The target is methylated-DNA--[protein]-cysteine S-methyltransferase from Alcaligenaceae.

Target sequence: MHLDYDFLSSKLGLILLATQHNTLCWLSLGEDKTVLLDELQQQYPRAVLQQNSLLNPIYAQALQQYFADATIPASLPLAPLGTPWQQRIWQELRKIPSGQHLSYSGLAERCGKPKAARAAASACAQNPISLFIPCHRIIAKSGALGGYRWGLDKKQWLLNWEKKDRA

Starting nanobody, numbered sequentially along its chain: EVQLVESGGGLVQPGGSLRLSCAASGRGFSTYIMGWFRQAPGKGRELVASIYPNGMLSYYPDSVEGRFTISRDNAKRMVYLQMNSLRAEDTAVYYCAAGSSGTGREYYYYWGQGTQVTVSS

Structure prediction before any mutation:
């Protein structure tokens, strides 16, 4: 398995992007390049990682669009690796519009397993492509943020950014 | 068709700071990725920072990360490089460049004439 990767700096910290066959399979956020690369290598222990400044530019362009107007191109190709259950959860996450949210139980219900809120939360926590698979759009029915891999301050920032009045 | 003029170079002590400026003229500044490259004697040009058109994404190589910060002001057509914690190995001619797509040198089409930065005790 061969993964090309590169880094971008943003107001949310460092962004690590990784592609397989020119398609994004990993997007993570953090403050330390070594930690981010170690996390990617732990996810794919047998992968050969190569830094590549010629990484497919559509993903940086999509990030630029998101930081401009909180939208992501509808047909952005993503190739997250996971179980059939994880893939179903991530597909439903992509259907949640910017500025809207669901509960974990609501997400599980949309996936045909209304009693599987904990399993849905686990799949969200294992989301390999942050931002473009918008697990930050899942909050508790009470309005509590729950968890977010990058911290609740970043989750709140993203939710506020997506609800910003632009009309 | 963008013309670029760098300023702010000079002599600075190790551990010191400098702020480079790049003034752009011509059309399309706000649509370009802007970058700072440096060239030490006998070496090729090396990217040290780049910034996407809306100013929200940037790139830094490991050698300068945490010490250098690129920024842009599209209304004033300016690009800046704040250089902190300078080291002797940062001594080079620094070039402002404008391009499209990606972070590789081959994506940059317009170049300034350069400004000298010398880090010496």
């Amino acid at each position: 398995m061969h993964l090309d990767y590169d880094f971008l700096s943003s107001k949310l910290g460092l962004i690590l992007l990784a592609t397989q066959h020119n398609t994004l399979c990993w997007l993570s956020l953090g403050e330390d390049k070594t930690v981010l690369l170690d996390e990617l290598q732990q996810q794919y222990p047998r992968a050969v990682l190569q830094q590549n400044s010629l990484l497919n530019p559509i993903y940086a362009q999509a990030l630029q669009q998101y930081f401009a107007d909180a939208t992501i191109p509808a047909s952005l190709p993503l190739a997250p690796l996971g179980t059939p259950w994880q893939q179903r959860i991530w597909q439903e996450l992509r259907k949640i519009p910017s500025g809207q949210h669901l509960s974990y139980s609501g997400l599980a219900e949309r996936c045909g397993k209304p009693k599987a809120a904990r399993a849905a939360a686990s799949a969200c926590a294992q989301n390999p492509i942050s931002l473009f698979i918008p697990c930050h759009r899942i909050i508790a029915k009470s309005g509590a943020l729950g968890g977010y891999r990058w911290g609740l301050d970043k989750k709140q920032w993203l939710l506020n950014w997506e609800k910003k009045d632009r009309a | 068709e963008v013309q670029l003029v760098e300023s702010g170079g000079g002599l600075v002590q190790p551990g010191g700071s400098l702020r480079l400026s790049c003034a752009a003229s011509g059309r399309g500044f706000s649509t370009y990725i802007m970058g700072w490259f440096r060239q030490a004697p006998g070496k090729g040009r090396e990217l040290v920072a780049s910034i996407y058109p809306n100013g929200m994404l940037s790139y830094y190589p490991d050698s300068v990360e945490g010490r250098f910060t690129i920024s842009r002001d599209n209304a004033k057509r300016m690009v800046y490089l704040q250089m902190n914690s300078l080291r002797a190995e940062d001594t080079a001619v620094y070039y402002c460049a404008a391009g499209s797509s990606g972070t590789g040198r081959e994506y940059y089409y317009y170049w300034g004439q350069g400004t000298q930065v010398t880090v010496s005790s």

Every structure here is a computed model, and every binding outcome is a prediction drawn from those models rather than a measurement.

Problem: How does the starting binder respond to Y52I/M56Y in CDR2, together with S101T in CDR3?

Solution: It becomes far more likely to bind, by the model, and this variant is now the reference. Y56 keeps methionine's contacts with target K11 and F67, adds a backbone hydrogen bond to K11, and reaches W157 and W161. Its ring plausibly suits this aromatic patch. I52 stays against target Q64 while trading A60 for F67, and T101 settles against Q64.

The pose also shifts. Binder N54 now hydrogen-bonds to the backbone of target F67, L57 reaches target L8, and Y59 hydrogen-bonds to target D6, although binder D62 loses its salt bridge to target K33. No single swap can claim the gain.

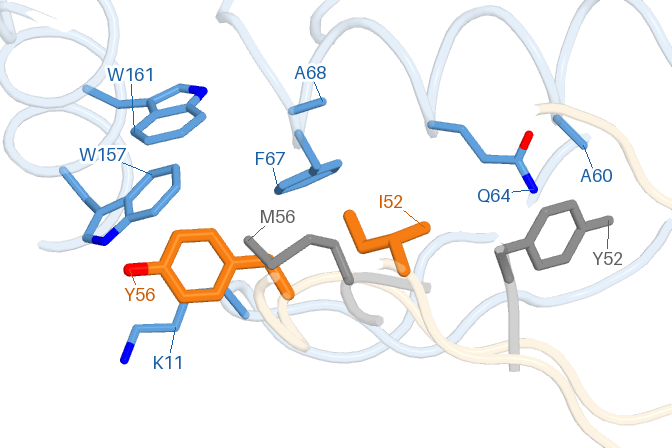
M56Y and Y52I near target K11, Q64, F67, W157 and W161, with old side chains gray, new ones orange and target residues blue. These views use one predicted model apiece and draw its polar contacts as dashes; only those that persist from model to model count as bonds in the text.

Problem: What does I52V/S58D do to CDR2?

Solution: Predicted binding becomes much less likely, with no reliable pose. Valine shortens the side chain lying against target Q64 and F67. Aspartate adds charge where binder S58 pairs, backbone to backbone, with target S9 on a strand. Either could unsettle the fit.

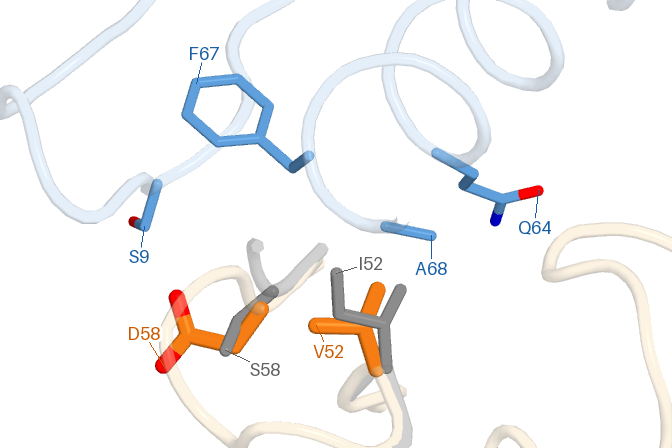
I52V and S58D overlaid on the reference pose, near target S9, Q64 and F67.

Problem: How does L57S/G102V, spanning CDR2 and CDR3, compare?

Solution: The model rates it far less likely to bind and cannot place it confidently. Binder L57 nestles among target L8, S10, L63, Q64 and F67, a largely greasy site that small, polar serine would probably leave unfilled. Valine may also constrain the backbone at binder G102, which hydrogen-bonds to target Q64.

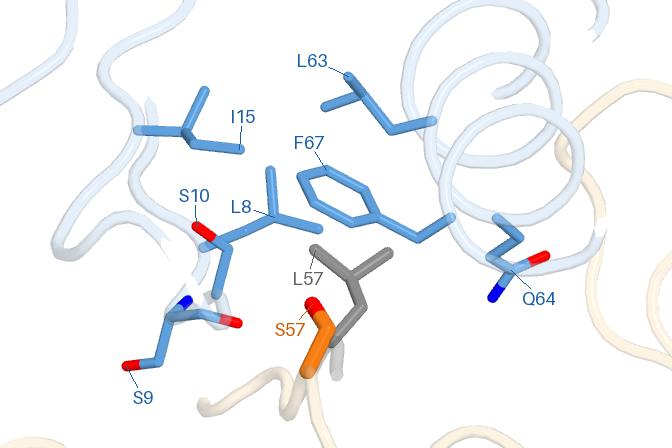
L57S overlaid on the reference pose, near target L8, L63 and F67.

Problem: What about aromatics at those positions, with L57F/G102Y?

Solution: Again the modelled chance of binding drops sharply, and no dependable pose emerges. Phenylalanine is hydrophobic like leucine, but its rigid ring may not fit beside target L63 and F67. The bulky tyrosine replacing glycine is an equally possible cause.

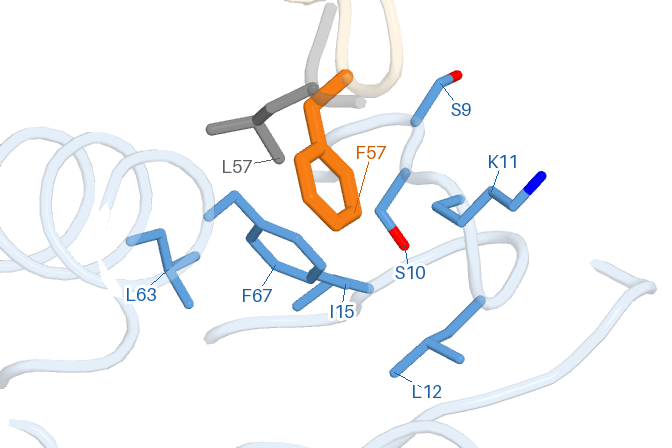
L57F overlaid on the reference pose, near target I15, L63 and F67.

Problem: Where does N54I/S58E leave CDR2?

Solution: The design is much less likely to bind, by the model, and its placement is uncertain. Isoleucine lacks the amide that lets binder N54 hydrogen-bond to the backbone of target F67. Glutamate, meanwhile, brings length and charge to the pairing with target S9.

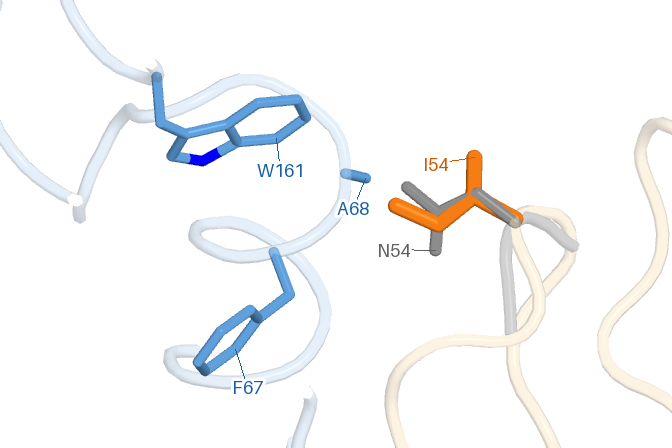
N54I overlaid on the reference pose, near target F67, A68 and W161.

Problem: What follows from I52G/G102N, which moves a glycine from one loop to another?

Solution: The prediction is that binding is less likely. G52 only grazes target Q64 and no longer meets F67, suggesting that isoleucine's bulk is useful here. N102 makes no lasting contact, and a new backbone hydrogen bond from binder G104 to target Q61 evidently does not compensate.

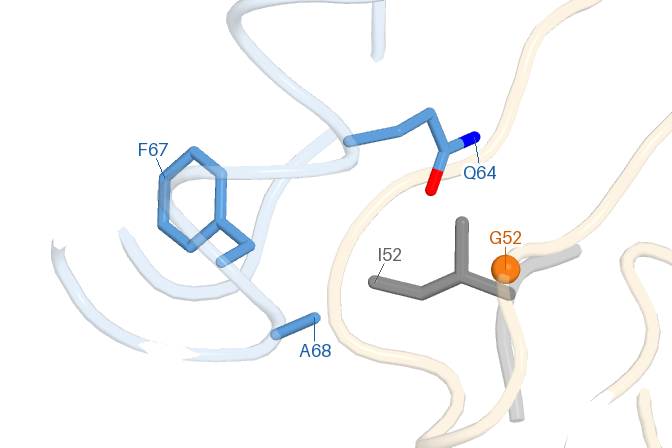
I52G beside target Q64, F67 and A68.

Problem: How does CDR2 take I52N/Y56V?

Solution: Binding looks far less likely to the model, which finds no convincing pose. Asparagine puts a polar group where isoleucine meets target F67, and valine is probably too short to reach target W157 and W161. Both swaps remove nonpolar surface from the same region.

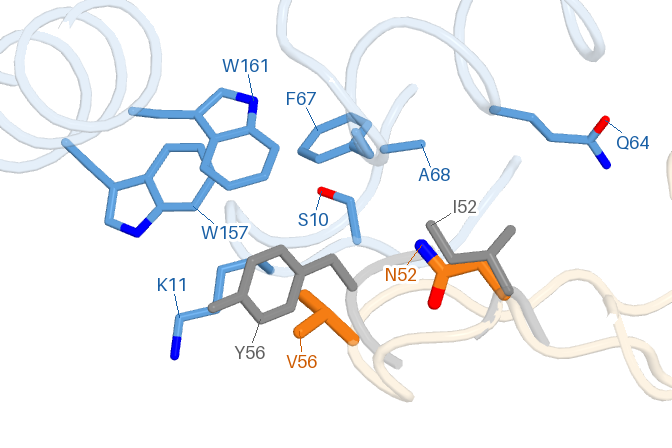
Y56V and I52N overlaid on the reference pose, near target F67, W157 and W161.

Problem: What is the effect of Y56F/Y59H/T101V?

Solution: This variant is predicted to be much less likely to bind. F56 keeps the backbone bond to target K11 and picks up S10 and L12, but loses W161. H59 still hydrogen-bonds to target D6 but no longer rests against it. V101 moves from target Q64 to Q61, and binder G102 loses its bond to Q64. Binder D62 regains its salt bridge to target K33, which is not enough.

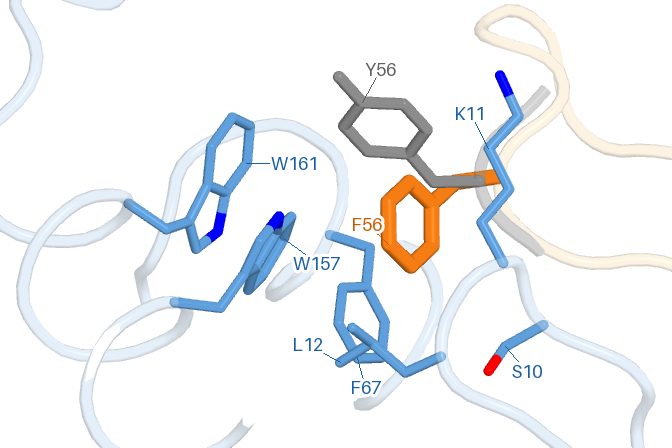
Y56F among target K11, L12, F67, W157 and W161.

Problem: How does L57M/S58D/Y107K fare?

Solution: Its computed chance of binding falls steeply, and the pose is unresolved. Flexible methionine may fill leucine's site less snugly, and aspartate again sits opposite target S9. In CDR3, lysine replaces a tyrosine that hydrogen-bonds to target Q61. These effects cannot be separated.

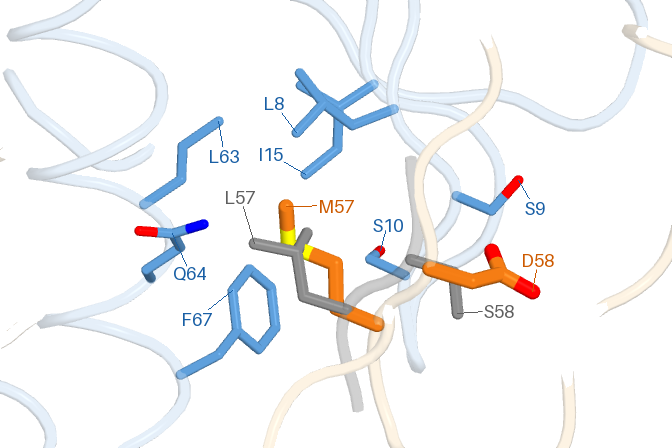
L57M and S58D overlaid on the reference pose, near target S9, L63 and F67.

Problem: What if Y56F/Y59H comes with G102A?

Solution: The model judges it less likely to bind than the reference, though the drop is milder than with T101V. F56 again misses target W161, and H59 again lacks the packing on target D6. A102 only brushes target Q64, and binder I52 loses F67. The repeated losses suggest that at least one of the tyrosines matters.

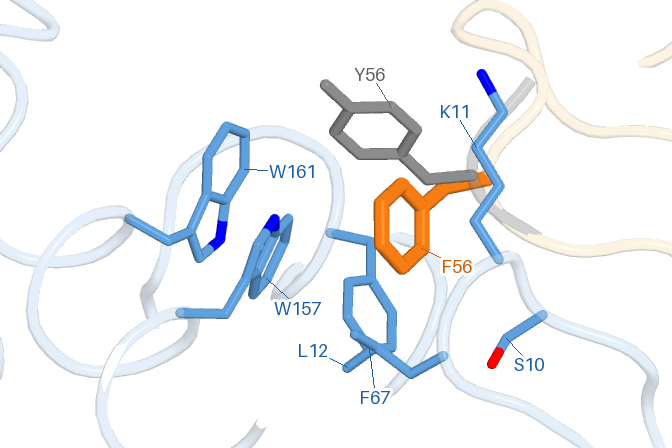
Y56F beside target S10, K11, F67, W157 and W161.

Problem: What does the model make of Y56V/S58H/T101Q?

Solution: It finds binding far less likely and settles on no clear pose. Valine again removes the ring facing the target's tryptophans. Histidine may crowd the pairing with target S9, and glutamine lengthens a side chain already against target Q64.

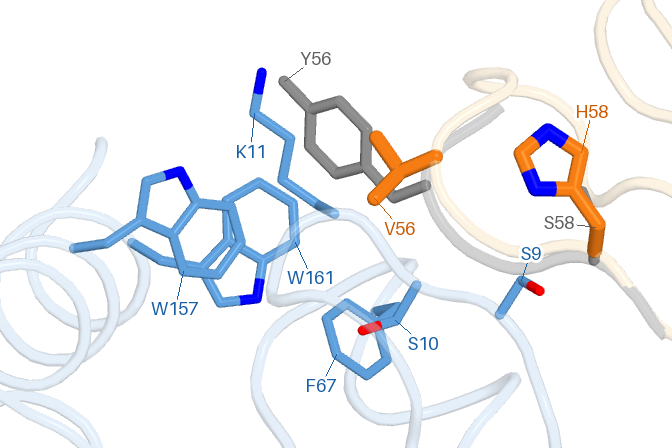
Y56V and S58H overlaid on the reference pose, near target S9, W157 and W161.

Problem: And how does I52Y/Y56I/Y107G compare?

Solution: It is much less likely to bind, by the model, with no trustworthy pose. Position 52 returns to its starting tyrosine, while isoleucine at 56 probably cannot cover the target's aromatic patch as a ring does. Glycine at 107 removes the side chain bonded to target Q61.

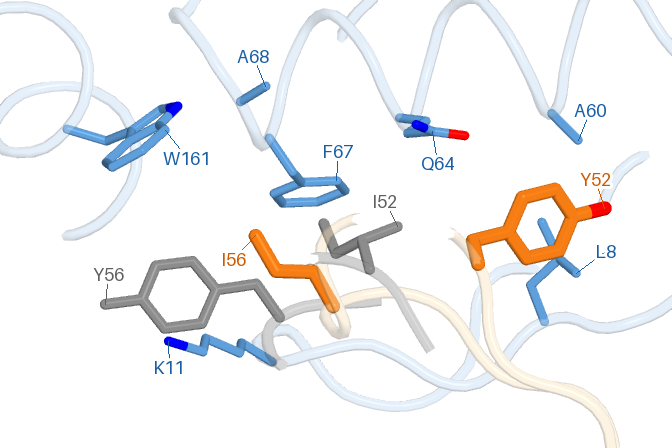
Y56I and I52Y near target K11, Q64, F67 and W161.

Problem: What happens with Y107G/Y108F, both in CDR3?

Solution: The design is predicted to be more likely to bind, and it becomes the reference. The contacts do not explain why. Position 107 loses its hydrogen bond to target Q61, binder G102 loses its bond to target Q64, and position 108 has no stable contact before or after. Those bonds appear dispensable, so the previous round's drop more plausibly comes from its CDR2 swaps.

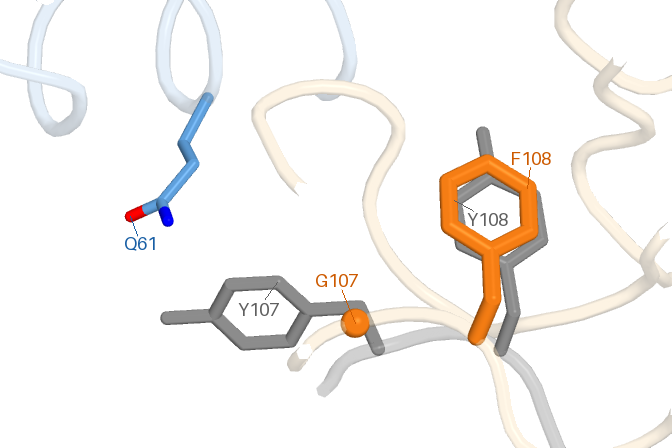
Y107G and Y108F with target Q61.

Problem: How does this reference respond to N54Y/G102M?

Solution: Modelled binding becomes far less likely, and the binder has no settled position. Tyrosine probably cannot reproduce the short reach from binder N54 to the backbone of target F67. Methionine adds bulk where glycine only skims target Q64.

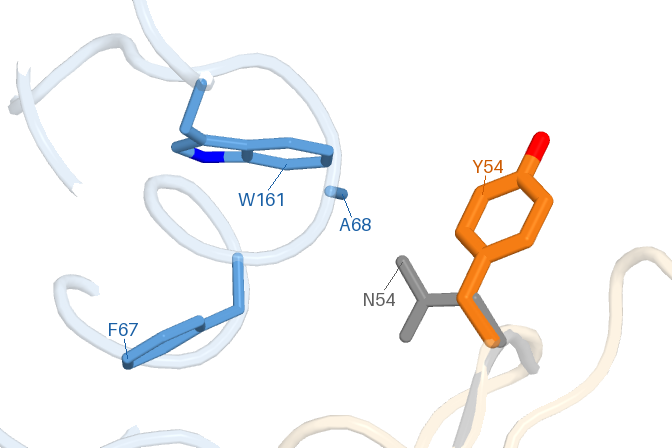
N54Y near target F67, A68 and W161.

Problem: What comes of Y56R/L57F/G102R?

Solution: The predicted likelihood of binding falls a long way, without a credible pose. R56 brings positive charge beside target K11 and gives up the ring against F67 and the tryptophans. F57 and R102 may add crowding near target Q64.

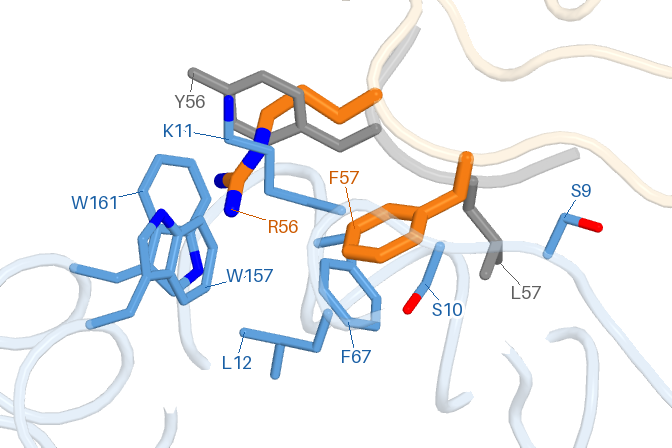
L57F and Y56R overlaid on the reference pose, near target K11, F67 and W157.

Problem: How do the neighboring swaps L57T/S58N perform?

Solution: They leave the design much less likely to bind, by the model, and its pose in doubt. Threonine offers less hydrophobic bulk to target L8, L63 and F67. Asparagine could still pair its backbone with target S9, but its larger side chain may fit poorly.

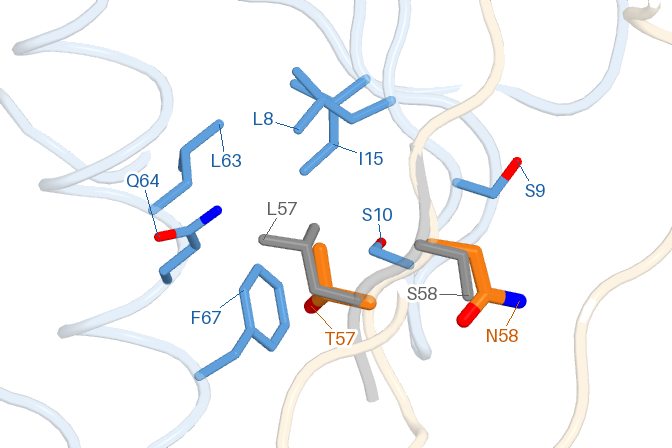
L57T and S58N overlaid on the reference pose, near target L8, S9, L63 and F67.

Problem: What does Y59N/T103V do?

Solution: The model expects binding to be far less likely. N59 still touches target L8 but loses both the hydrogen bond and the packing with D6, probably because it is shorter. V103 leaves target P57 and A60 for Q61. Either change could be responsible.

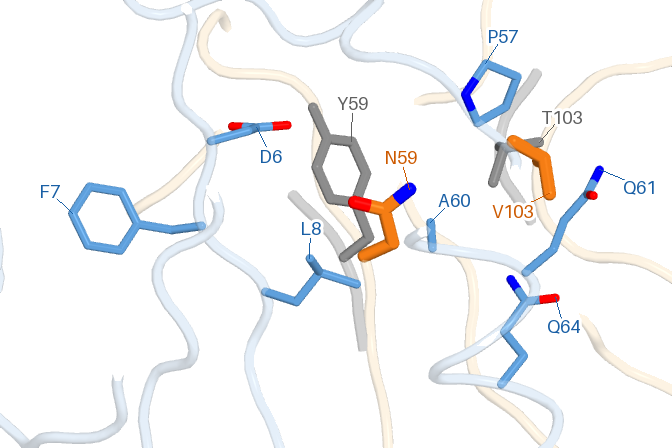
Y59N and T103V near target D6, L8, P57, A60 and Q61.

The best design overall carries Y52I/M56Y/S101T/Y107G/Y108F. It is predicted to be far more likely to bind than the start, with moderate confidence in its interface.

Final sequence: EVQLVESGGGLVQPGGSLRLSCAASGRGFSTYIMGWFRQAPGKGRELVASIIPNGYLSYYPDSVEGRFTISRDNAKRMVYLQMNSLRAEDTAVYYCAAGSTGTGREGFYYWGQGTQVTVSS

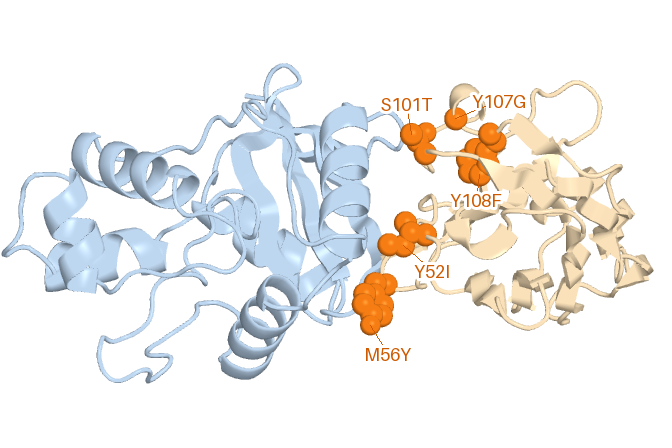
The whole final complex, with the target pale blue, the binder pale orange and side chains that differ from the start as orange spheres.

The predictions favor an interface carried by CDR2, though swaps always come in groups, so each preference is an inference. The binder does best with isoleucine at 52 against target Q64 and F67, asparagine at 54 bonding to the F67 backbone, and tyrosine at 56 reaching W157 and W161. Leucine at 57 fills the site around target L8, L63 and F67, a small serine at 58 pairs with S9, and tyrosine at 59 engages D6 and L8. Around this core, binder T103 rests on target P57 and A60, and framework E65 forms a salt bridge with target K33.

The model disfavors variants that shrink the side chains at binder 52, 56 or 59, reshape L57, replace N54, enlarge or charge S58, or give G102 a side chain. CDR3 has more freedom at 107 and 108, where its hydrogen bond to target Q61 appears unnecessary.